Student: The target is a ricin-type beta-trefoil lectin protein from Actinomycetes: MSRTRKRQMIRAAAVTGAALFTLAAGLTAPAHATPAAPGSFFTIRPDHARGSMCLDVAHASAAHGADVVQARCTPGNRNQHWTLVPLGGNLFEIRPRHAGNKCLDVANASRAHGADVIQGGRCTGGSNQAWFFRGSTETSRGQVVPSIGGLVEVRPSHARSMCLDVAHLSIAHGANVLQGRCWNGPNQLWRFTPAR

The starting binder is a nanobody, numbered sequentially along its chain: QVQLVESGGGLAQAGGSLRLSCAASGRLSGIVIEAWFRQPPGKEREFVAAGNFKEGSPYYADSVKGRFTISRDNAKNTVYLQMNSLKPEDTAVYYCAAEASSYQARGSMFDYWGQGTQVTVSS

The predicted pose of the binder on its target:
Amino acid sequence: MSRTRKRQMIRAAAVTGAALFTLAAGLTAPAHATPAAPGSFFTIRPDHARGSMCLDVAHASAAHGADVVQARCTPGNRNQHWTLVPLGGNLFEIRPRHAGNKCLDVANASRAHGADVIQGGRCTGGSNQAWFFRGSTETSRGQVVPSIGGLVEVRPSHARSMCLDVAHLSIAHGANVLQGRCWNGPNQLWRFTPAR
Amino acid sequence: QVQLVESGGGLAQAGGSLRLSCAASGRLSGIVIEAWFRQPPGKEREFVAAGNFKEGSPYYADSVKGRFTISRDNAKNTVYLQMNSLKPEDTAVYYCAAEASSYQARGSMFDYWGQGTQVTVSS
Repeated sequence: MSRTRKRQMIRAAAVTGAALFTLAAGLTAPAHATPAAPGSFFTIRPDHARGSMCLDVAHASAAHGADVVQARCTPGNRNQHWTLVPLGGNLFEIRPRHAGNKCLDVANASRAHGADVIQGGRCTGGSNQAWFFRGSTETSRGQVVPSIGGLVEVRPSHARSMCLDVAHLSIAHGANVLQGRCWNGPNQLWRFTPAR
Repeated sequence: QVQLVESGGGLAQAGGSLRLSCAASGRLSGIVIEAWFRQPPGKEREFVAAGNFKEGSPYYADSVKGRFTISRDNAKNTVYLQMNSLKPEDTAVYYCAAEASSYQARGSMFDYWGQGTQVTVSS
């Protein structure tokens, strides 16, 4: 790149408000004031995989007990799109778009580190299907939800010291998602990003 | 069984450097994550750095990014924490920890822990 072309682009960006906002947006973290509104759909992406992986119901299965995994984010995959359904008290069901009557579920309501996270065949209202968020959050209509693009822990209500967790910090497609003891690791920090 | 032994702790001045070592021995074939934690005086143990040595780049707590580097010498089964630009806030007991690939275990976040090494950073 020539000095003249580079400096013209930099000067134009530095001189124009729109270009400066564009450059400043490159230096700015995602907007924390934008809540992940209930009823909208999002991908849920673990931080350790740097945006490449999505919370996914394996094979787009509609079955009770279907595996929940980390999978390569693929545009249009409804089994990677999730919505929040309020239960009150800052608790939410997390429902997959491809099977909207199913819920993210800690198998057998286990309180153990290492327990599987699955697609529950019915949203029963049980505390193992009720989730709350800690971290980069906003208030939306009196409820605490993730900030779009911010990092949150996703915690089950029945075992509040546990976190939604990608096993072993794996960046592999198909890696298991489980309930893990919260340790502030990047495999337990999740970004909500608008789904198309 | 796996045993982890930290070394390299000590006293440093602000702006200085230290390198911690974590030597692993025993049945190592199943280890997939190696990590450093620290416990500052009067505070809870907190995450510092971790690596899945089969995959990807290491991960760092925001407070140490750009200053600390985790690395591994596979021949020596030793993990290092290179700590540069030390601050008084880095004063803590530093622990290495490891997670086995048979991770369906109940109860523990990491399967193996060292005894810890003291790092003290004076102004």

Tutor: All structures and binding effects here are computed predictions, not experimental findings.

Student: Step 1 is E55H. In the binder's CDR2, Glu55 hydrogen-bonds to target Ser170 and the Ile171 backbone. Does the swap change the binder's predicted hold?

Tutor: Yes, it is predicted to lose much of its hold, and no reliable pose emerges. Histidine probably cannot replace a carboxylate that accepts hydrogen bonds from two neighboring residues.

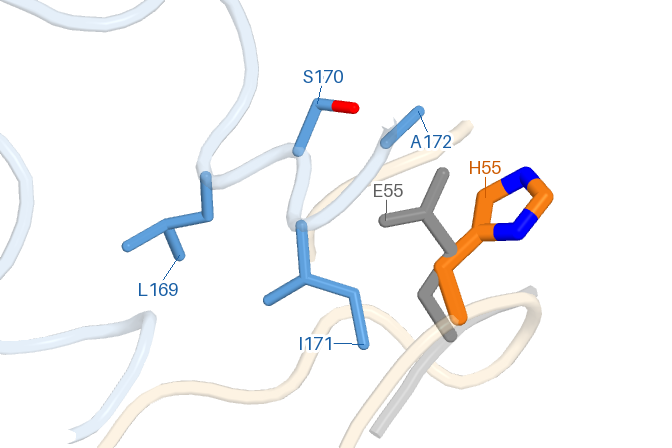
E55H overlaid on the parent's pose near target Ser170 and Ile171, with the old side chain gray, the new one orange and target residues blue. Throughout, dashed lines are the polar contacts of just the one model drawn; a bond that most other predictions lack is treated as absent in the text.

Student: Step 2 is Y59I+E99R+S108D. Binder Tyr59 hydrogen-bonds to the target's His48 backbone and lies against His48, Leu169 and Pro186. Glu99 hydrogen-bonds to target His168, and Ser108 grazes target His113. What happens to predicted affinity?

Tutor: Predicted affinity falls, and the pose is uncertain. Losing the aromatic ring or reversing the charge beside target His168 could each be responsible.

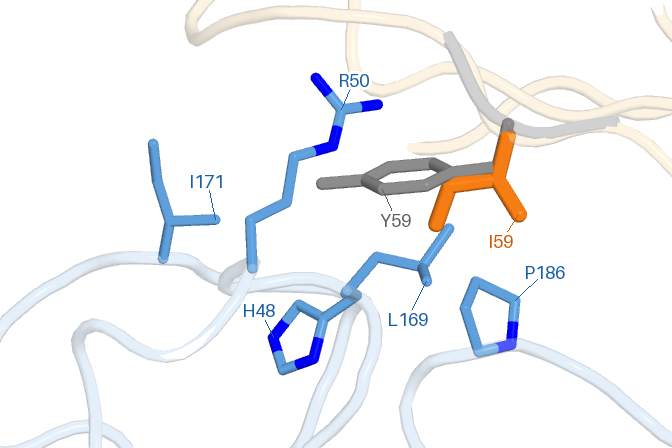
Y59I overlaid on the parent's pose near target His48, Leu169 and Pro186.

Student: Step 3 is S57L, at a CDR2 serine that brushes target Arg50. Would it be expected to raise or lower binding?

Tutor: Neither, most likely, so the parent stays. Leucine finds no lasting contact, which suggests its extra bulk goes unused.

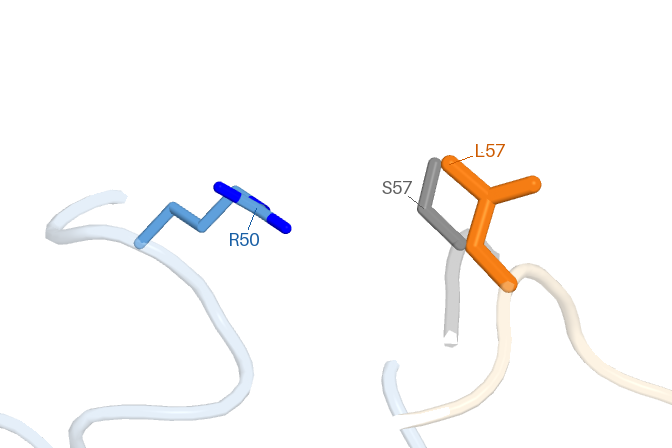
S57L beside target Arg50.

Student: Step 4 is G56F, at a glycine just touching target Ile171. Is this predicted to be a better binder?

Tutor: No, it is predicted to be poorer, with no dependable pose. The CDR2 turn may need glycine's flexibility, or may lack room for a ring.

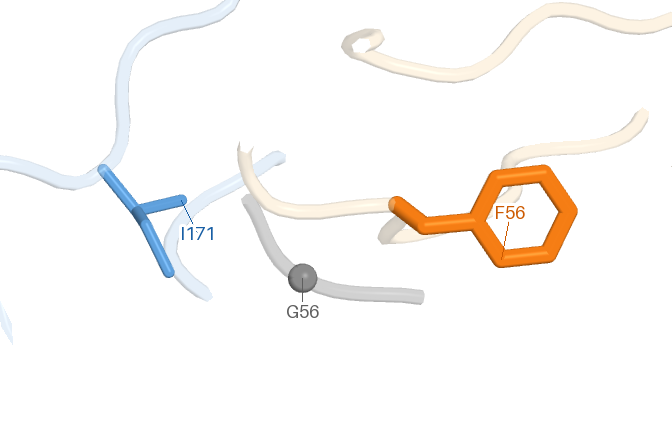
G56F overlaid on the parent's pose near target Ile171.

Student: Step 5 is Y59W+S101N+G107L. Besides replacing Tyr59, it changes Ser101, whose backbone hydrogen-bonds to target His168, and Gly107, which skims target Arg181. Might it be expected to bind more poorly?

Tutor: Yes, poorer binding is expected, and the pose is unclear. All three residues grow, so crowding is plausible, but none can be singled out.

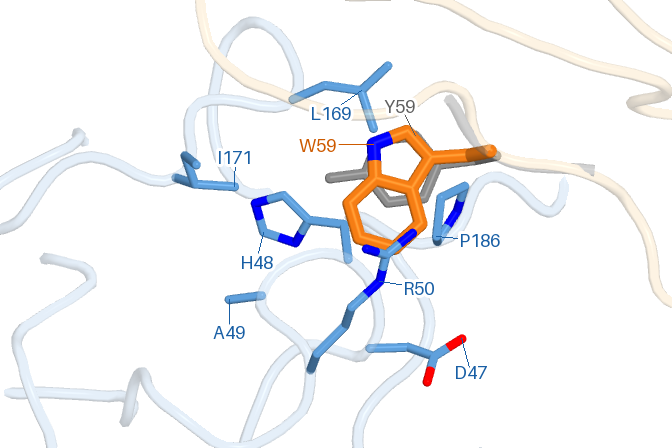
Y59W near target His48, Leu169 and Pro186.

Student: Step 6 is V32A+I33V+S57V+G107N. In CDR1, Val32 and Ile33 rest on target His168, and Ile33 also on Leu169. Ser57 and Gly107 make only glancing contacts. Help or hurt?

Tutor: Neither, by prediction, so the parent stays. The smaller CDR1 residues keep their contacts, Val57 finds no steady partner, and the Asn107 backbone bonds to target Arg181. That gain may be offset elsewhere: binder Glu55 and Tyr59 each lose a hydrogen bond, and Tyr59 leaves target Leu169.

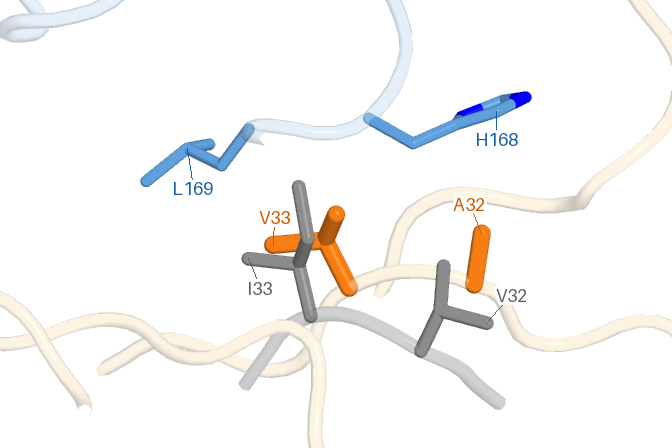
V32A+I33V beside target His168 and Leu169.

Student: Step 7 is R106P, at a CDR3 arginine with no stable target contact. Is the binder expected to hold on any differently?

Tutor: Yes, it is predicted to hold on better, and this becomes the parent. Proline makes no stable contact either, so the interface offers no direct explanation. It may stiffen the loop in a useful shape.

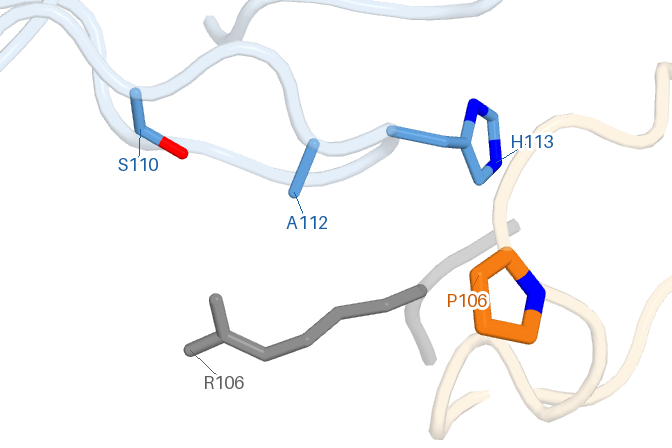
R106P near target Ser110, Ala112 and His113.

Student: Step 8 is Y59F+Y103E+S108R. Tyr59 still bonds to target His48, CDR3's Tyr103 nestles against target His113, Gly114, His168 and Leu178, and Ser108 grazes target His113 and Arg181. What does this do to computed affinity?

Tutor: It lowers predicted affinity. Phe59 keeps the packing but lacks the hydroxyl for the hydrogen bond, Glu103 loses the tyrosine's contacts, and Arg108 only brushes target His113. I suspect the missing ring at 103, though the effects are mixed together.

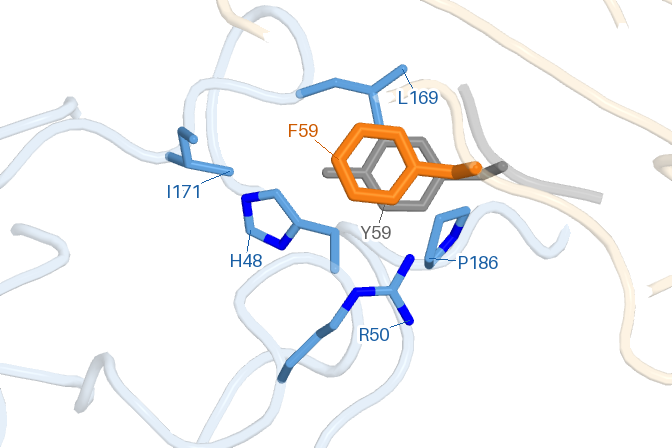
Y59F near target His48, Leu169 and Pro186.

Student: Step 9 is E55I, at the glutamate bonded to target Ser170 and Ile171. Should predicted binding rise or fall?

Tutor: Fall, most likely, and the pose is unresolved. Isoleucine's side chain cannot hydrogen-bond. With histidine also faring badly, this site seems to prefer a carboxylate.

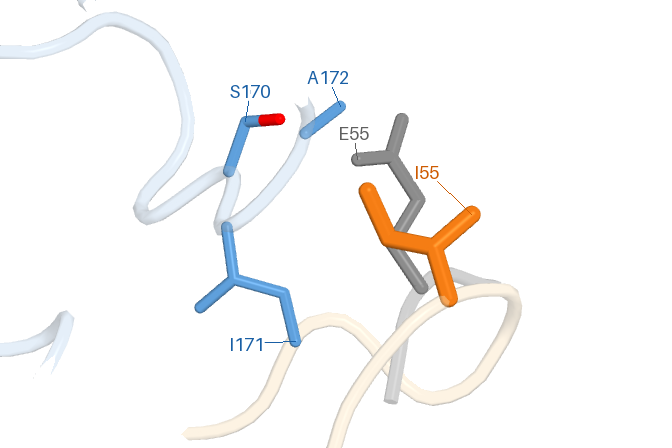
E55I overlaid on the parent's pose near target Ser170 and Ile171.

Student: Step 10 is K54E+S108G+M109P. Lys54 has no steady target contact, Ser108 has only its light ones, and Met109 leans on target Arg181 and Trp183. Is this expected to be a better binder?

Tutor: Yes, it is predicted to be better and becomes the parent. Glu54 stays free, Gly108 still touches lightly, and Pro109 keeps methionine's packing partners. Target His113 gains hydrogen bonds from binder Glu99 and the backbones of Pro106 and Pro109. Glycine and proline may help CDR3 settle against it.

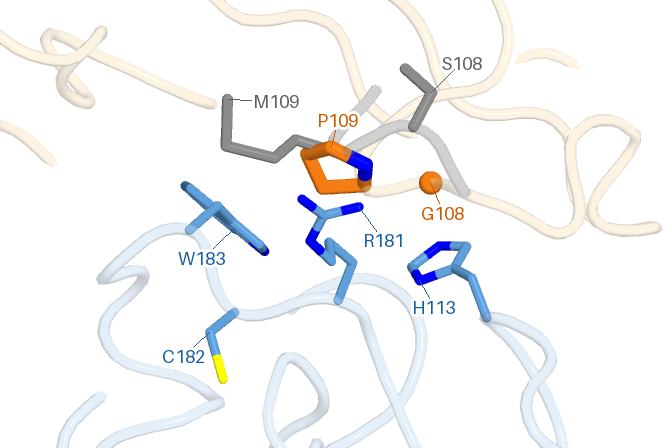
S108G+M109P near target His113, Arg181 and Trp183.

Student: Step 11 is G108S, restoring serine where glycine skims target His113 and Arg181. Is it predicted to bind more poorly?

Tutor: Yes, poorer binding is expected. Serine touches the same residues, yet all three new bonds to target His113 vanish. This isolates a contribution from Gly108, probably a backbone shape that serine adopts less easily.

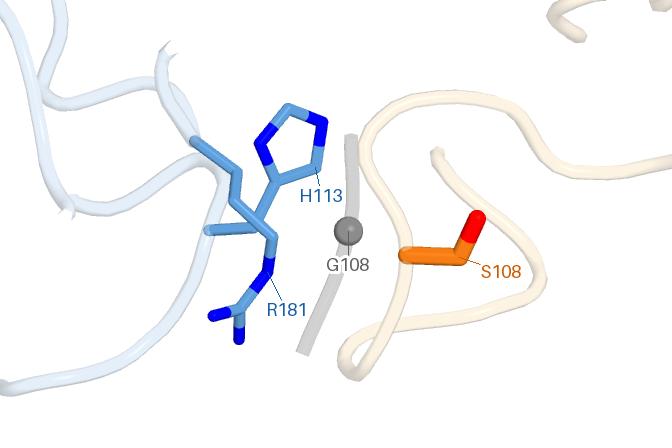
G108S near target His113 and Arg181.

Student: Step 12 is Y103V. Tyr103 now hydrogen-bonds to target His168 as well as filling the space by His113, Gly114 and Leu178. Help or hurt?

Tutor: It hurts predicted binding badly. Valine makes no lasting contact, and the three bonds to target His113 disappear. New bonds from the binder's Pro58 and Pro106 backbones to target Arg50 and Arg181 do not compensate. The large ring apparently anchors CDR3.

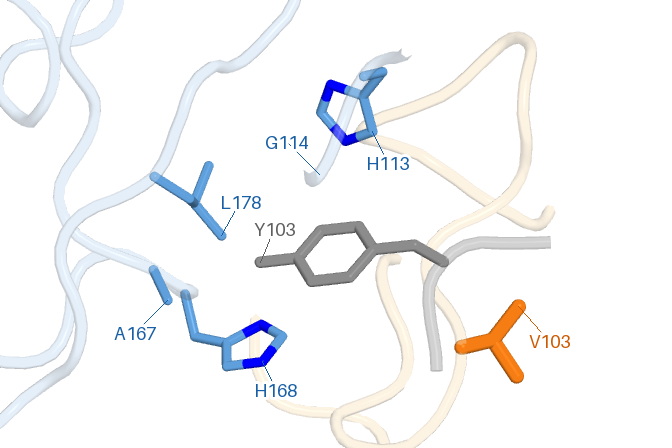
Y103V near target His113, Gly114, His168 and Leu178.

Student: Step 13 is A105N, at a CDR3 alanine in faint contact with target His113. Does the modelled hold change?

Tutor: Yes, the modelled hold improves, and Asn105 joins the parent. Its contact remains faint, while binder Glu99 and Pro109 lose their bonds to target His113. The contacts do not explain this gain.

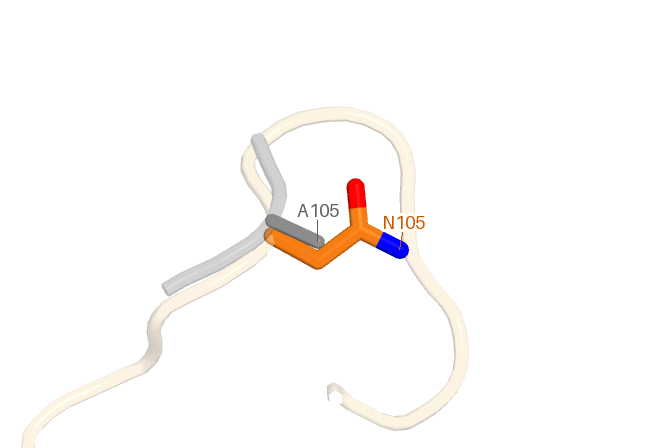
A105N, with no target residue close enough to be drawn.

Student: Step 14 is V32A+I33V+S101K. The CDR1 pair rests on target His168, with Ile33 also reaching Leu169, and the Ser101 backbone bonds to target His168. What happens to computed affinity?

Tutor: Predicted affinity rises, and all three carry forward. Each keeps its contact with target His168, though Val33 gives up Leu169. Lysine can preserve the bond because it comes from the backbone. No new contact accounts for the improvement.

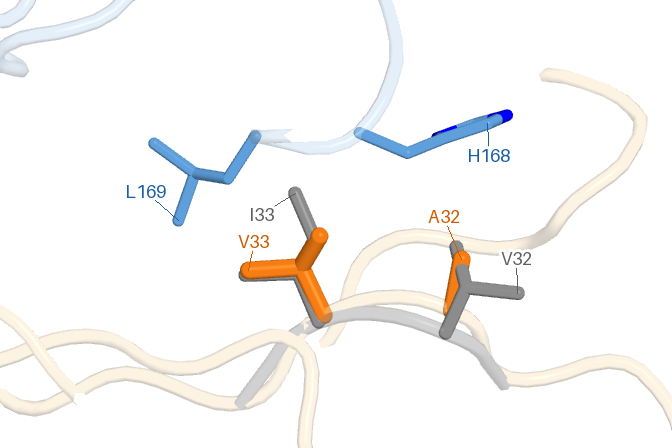
V32A+I33V beside target His168 and Leu169.

Student: Step 15 is A32N+P106F+G108E. Ala32 sits on target His168, Pro106 shares a backbone hydrogen bond with target His113, and Gly108 lies lightly against target His113 and Arg181. Is predicted binding higher or lower?

Tutor: It is predicted to be much lower. Asn32 gains a bond to target His168, but binder Tyr103 loses its own. Phe106 trades the backbone bond for packing on target Ala112, and Glu108 adds no contact. Removing both proline and glycine plausibly disturbs CDR3's shape.

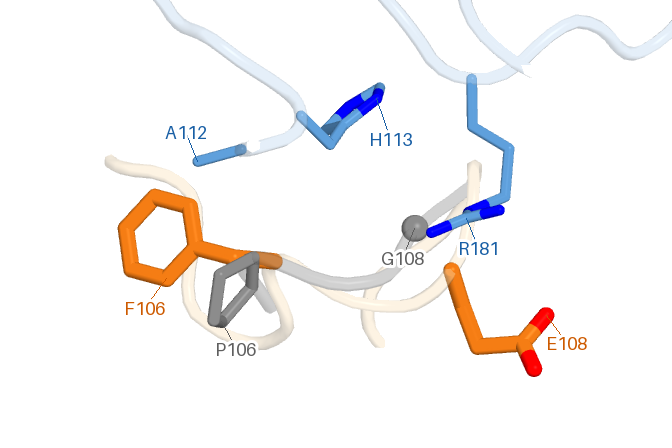
P106F+G108E near target Ala112, His113 and Arg181.

Student: Step 16 is A50I+G51I+G107N+F110V. Ala50 and Phe110 press on target Trp183, Gly51 brushes target Leu169, and the Gly107 backbone now bonds to target Arg181. Is this modelled as a better binder?

Tutor: No, it is predicted to be far poorer, without a trustworthy pose. Two branched side chains may crowd CDR2, while valine offers target Trp183 less surface than phenylalanine does. Their shares cannot be separated.

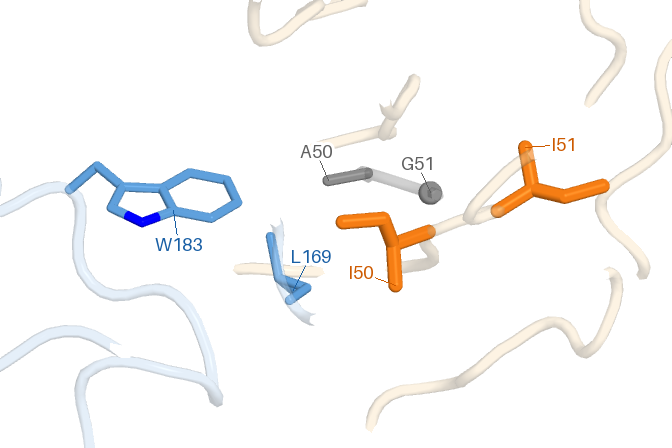
A50I+G51I overlaid on the parent's pose near target Leu169 and Trp183.

Student: Step 17 is L28T+G107N+G108D. CDR1's Leu28 has no steady target contact, and the two glycines lie by target Arg181, with Gly107 bonded to it. Might it be expected to bind more poorly?

Tutor: Yes, weaker binding is expected. Thr28 stays free, Asp108 touches lightly and Asn107 lacks the backbone bond. Binder Val33 regains target Leu169, but Tyr103 loses its bond to target His168. Given step 11, replacing Gly108 is a likely cause.

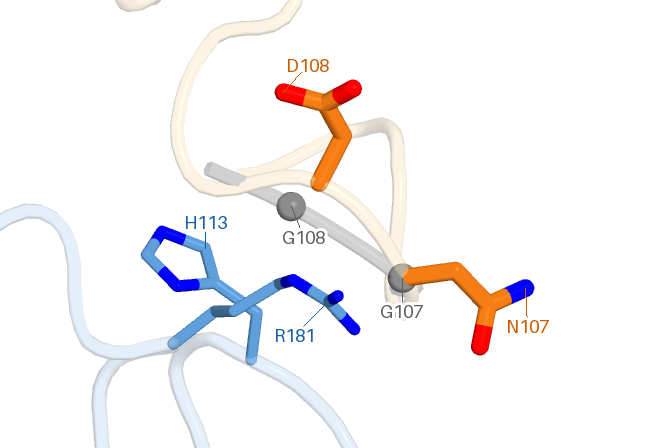
G107N+G108D near target His113 and Arg181.

Student: Step 18 is G30S+S57V+P58T+G107N. Gly30, Ser57 and Pro58 have no stable target contacts, while Gly107 bonds to target Arg181. Help or hurt?

Tutor: It helps predicted binding and becomes the parent. Val57 now packs against target Ile171, Asn107 keeps the backbone bond, and Ser30 and Thr58 stay free. The hydrophobic contact may contribute, but Val57 lacks it in step 6, so it probably depends on surrounding changes.

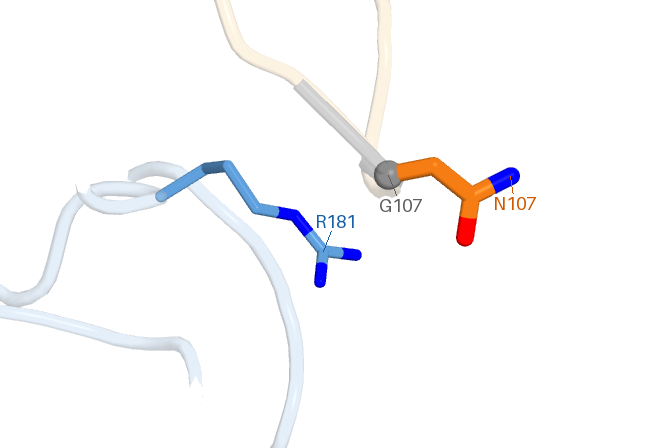
G107N beside target Arg181.

Student: Which design comes out best overall?

Tutor: The one from step 18, predicted to bind far better than the start, with a confidently modelled interface: QVQLVESGGGLAQAGGSLRLSCAASGRLSSIAVEAWFRQPPGKEREFVAAGNFEEGVTYYADSVKGRFTISRDNAKNTVYLQMNSLKPEDTAVYYCAAEAKSYQNPNGPFDYWGQGTQVTVSS

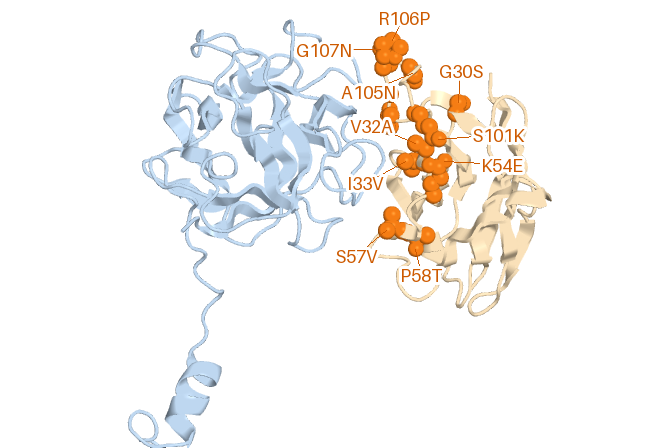
The final complex, target pale blue and binder pale orange, with side chains that differ from the start as orange spheres.

Student: So what does this target want from a binder?

Tutor: The predictions favor surrounding two target rings. His168 takes packing from the binder's small Ala32 and Val33, and hydrogen bonds from Asn52, Glu99, Tyr103 and the backbone at 101. Trp183 is enclosed by binder Ala50, Pro109 and the aromatic Phe37, Phe47 and Phe110.

Single substitutions give the clearest support for a carboxylate at binder position 55, a large aromatic at 103, proline at 106 and glycine at 56 and 108. Tyrosine at 59 also looks worth keeping for its ring and hydroxyl, though it only changes alongside other residues. In CDR3, backbone shape seems to matter, presenting hydrogen bonds to target His113 and Arg181.

The predictions argue against shrinking Tyr103, replacing Glu55 or adding side chains at 56 and 108 and, less certainly, against bulk at 50 and 51.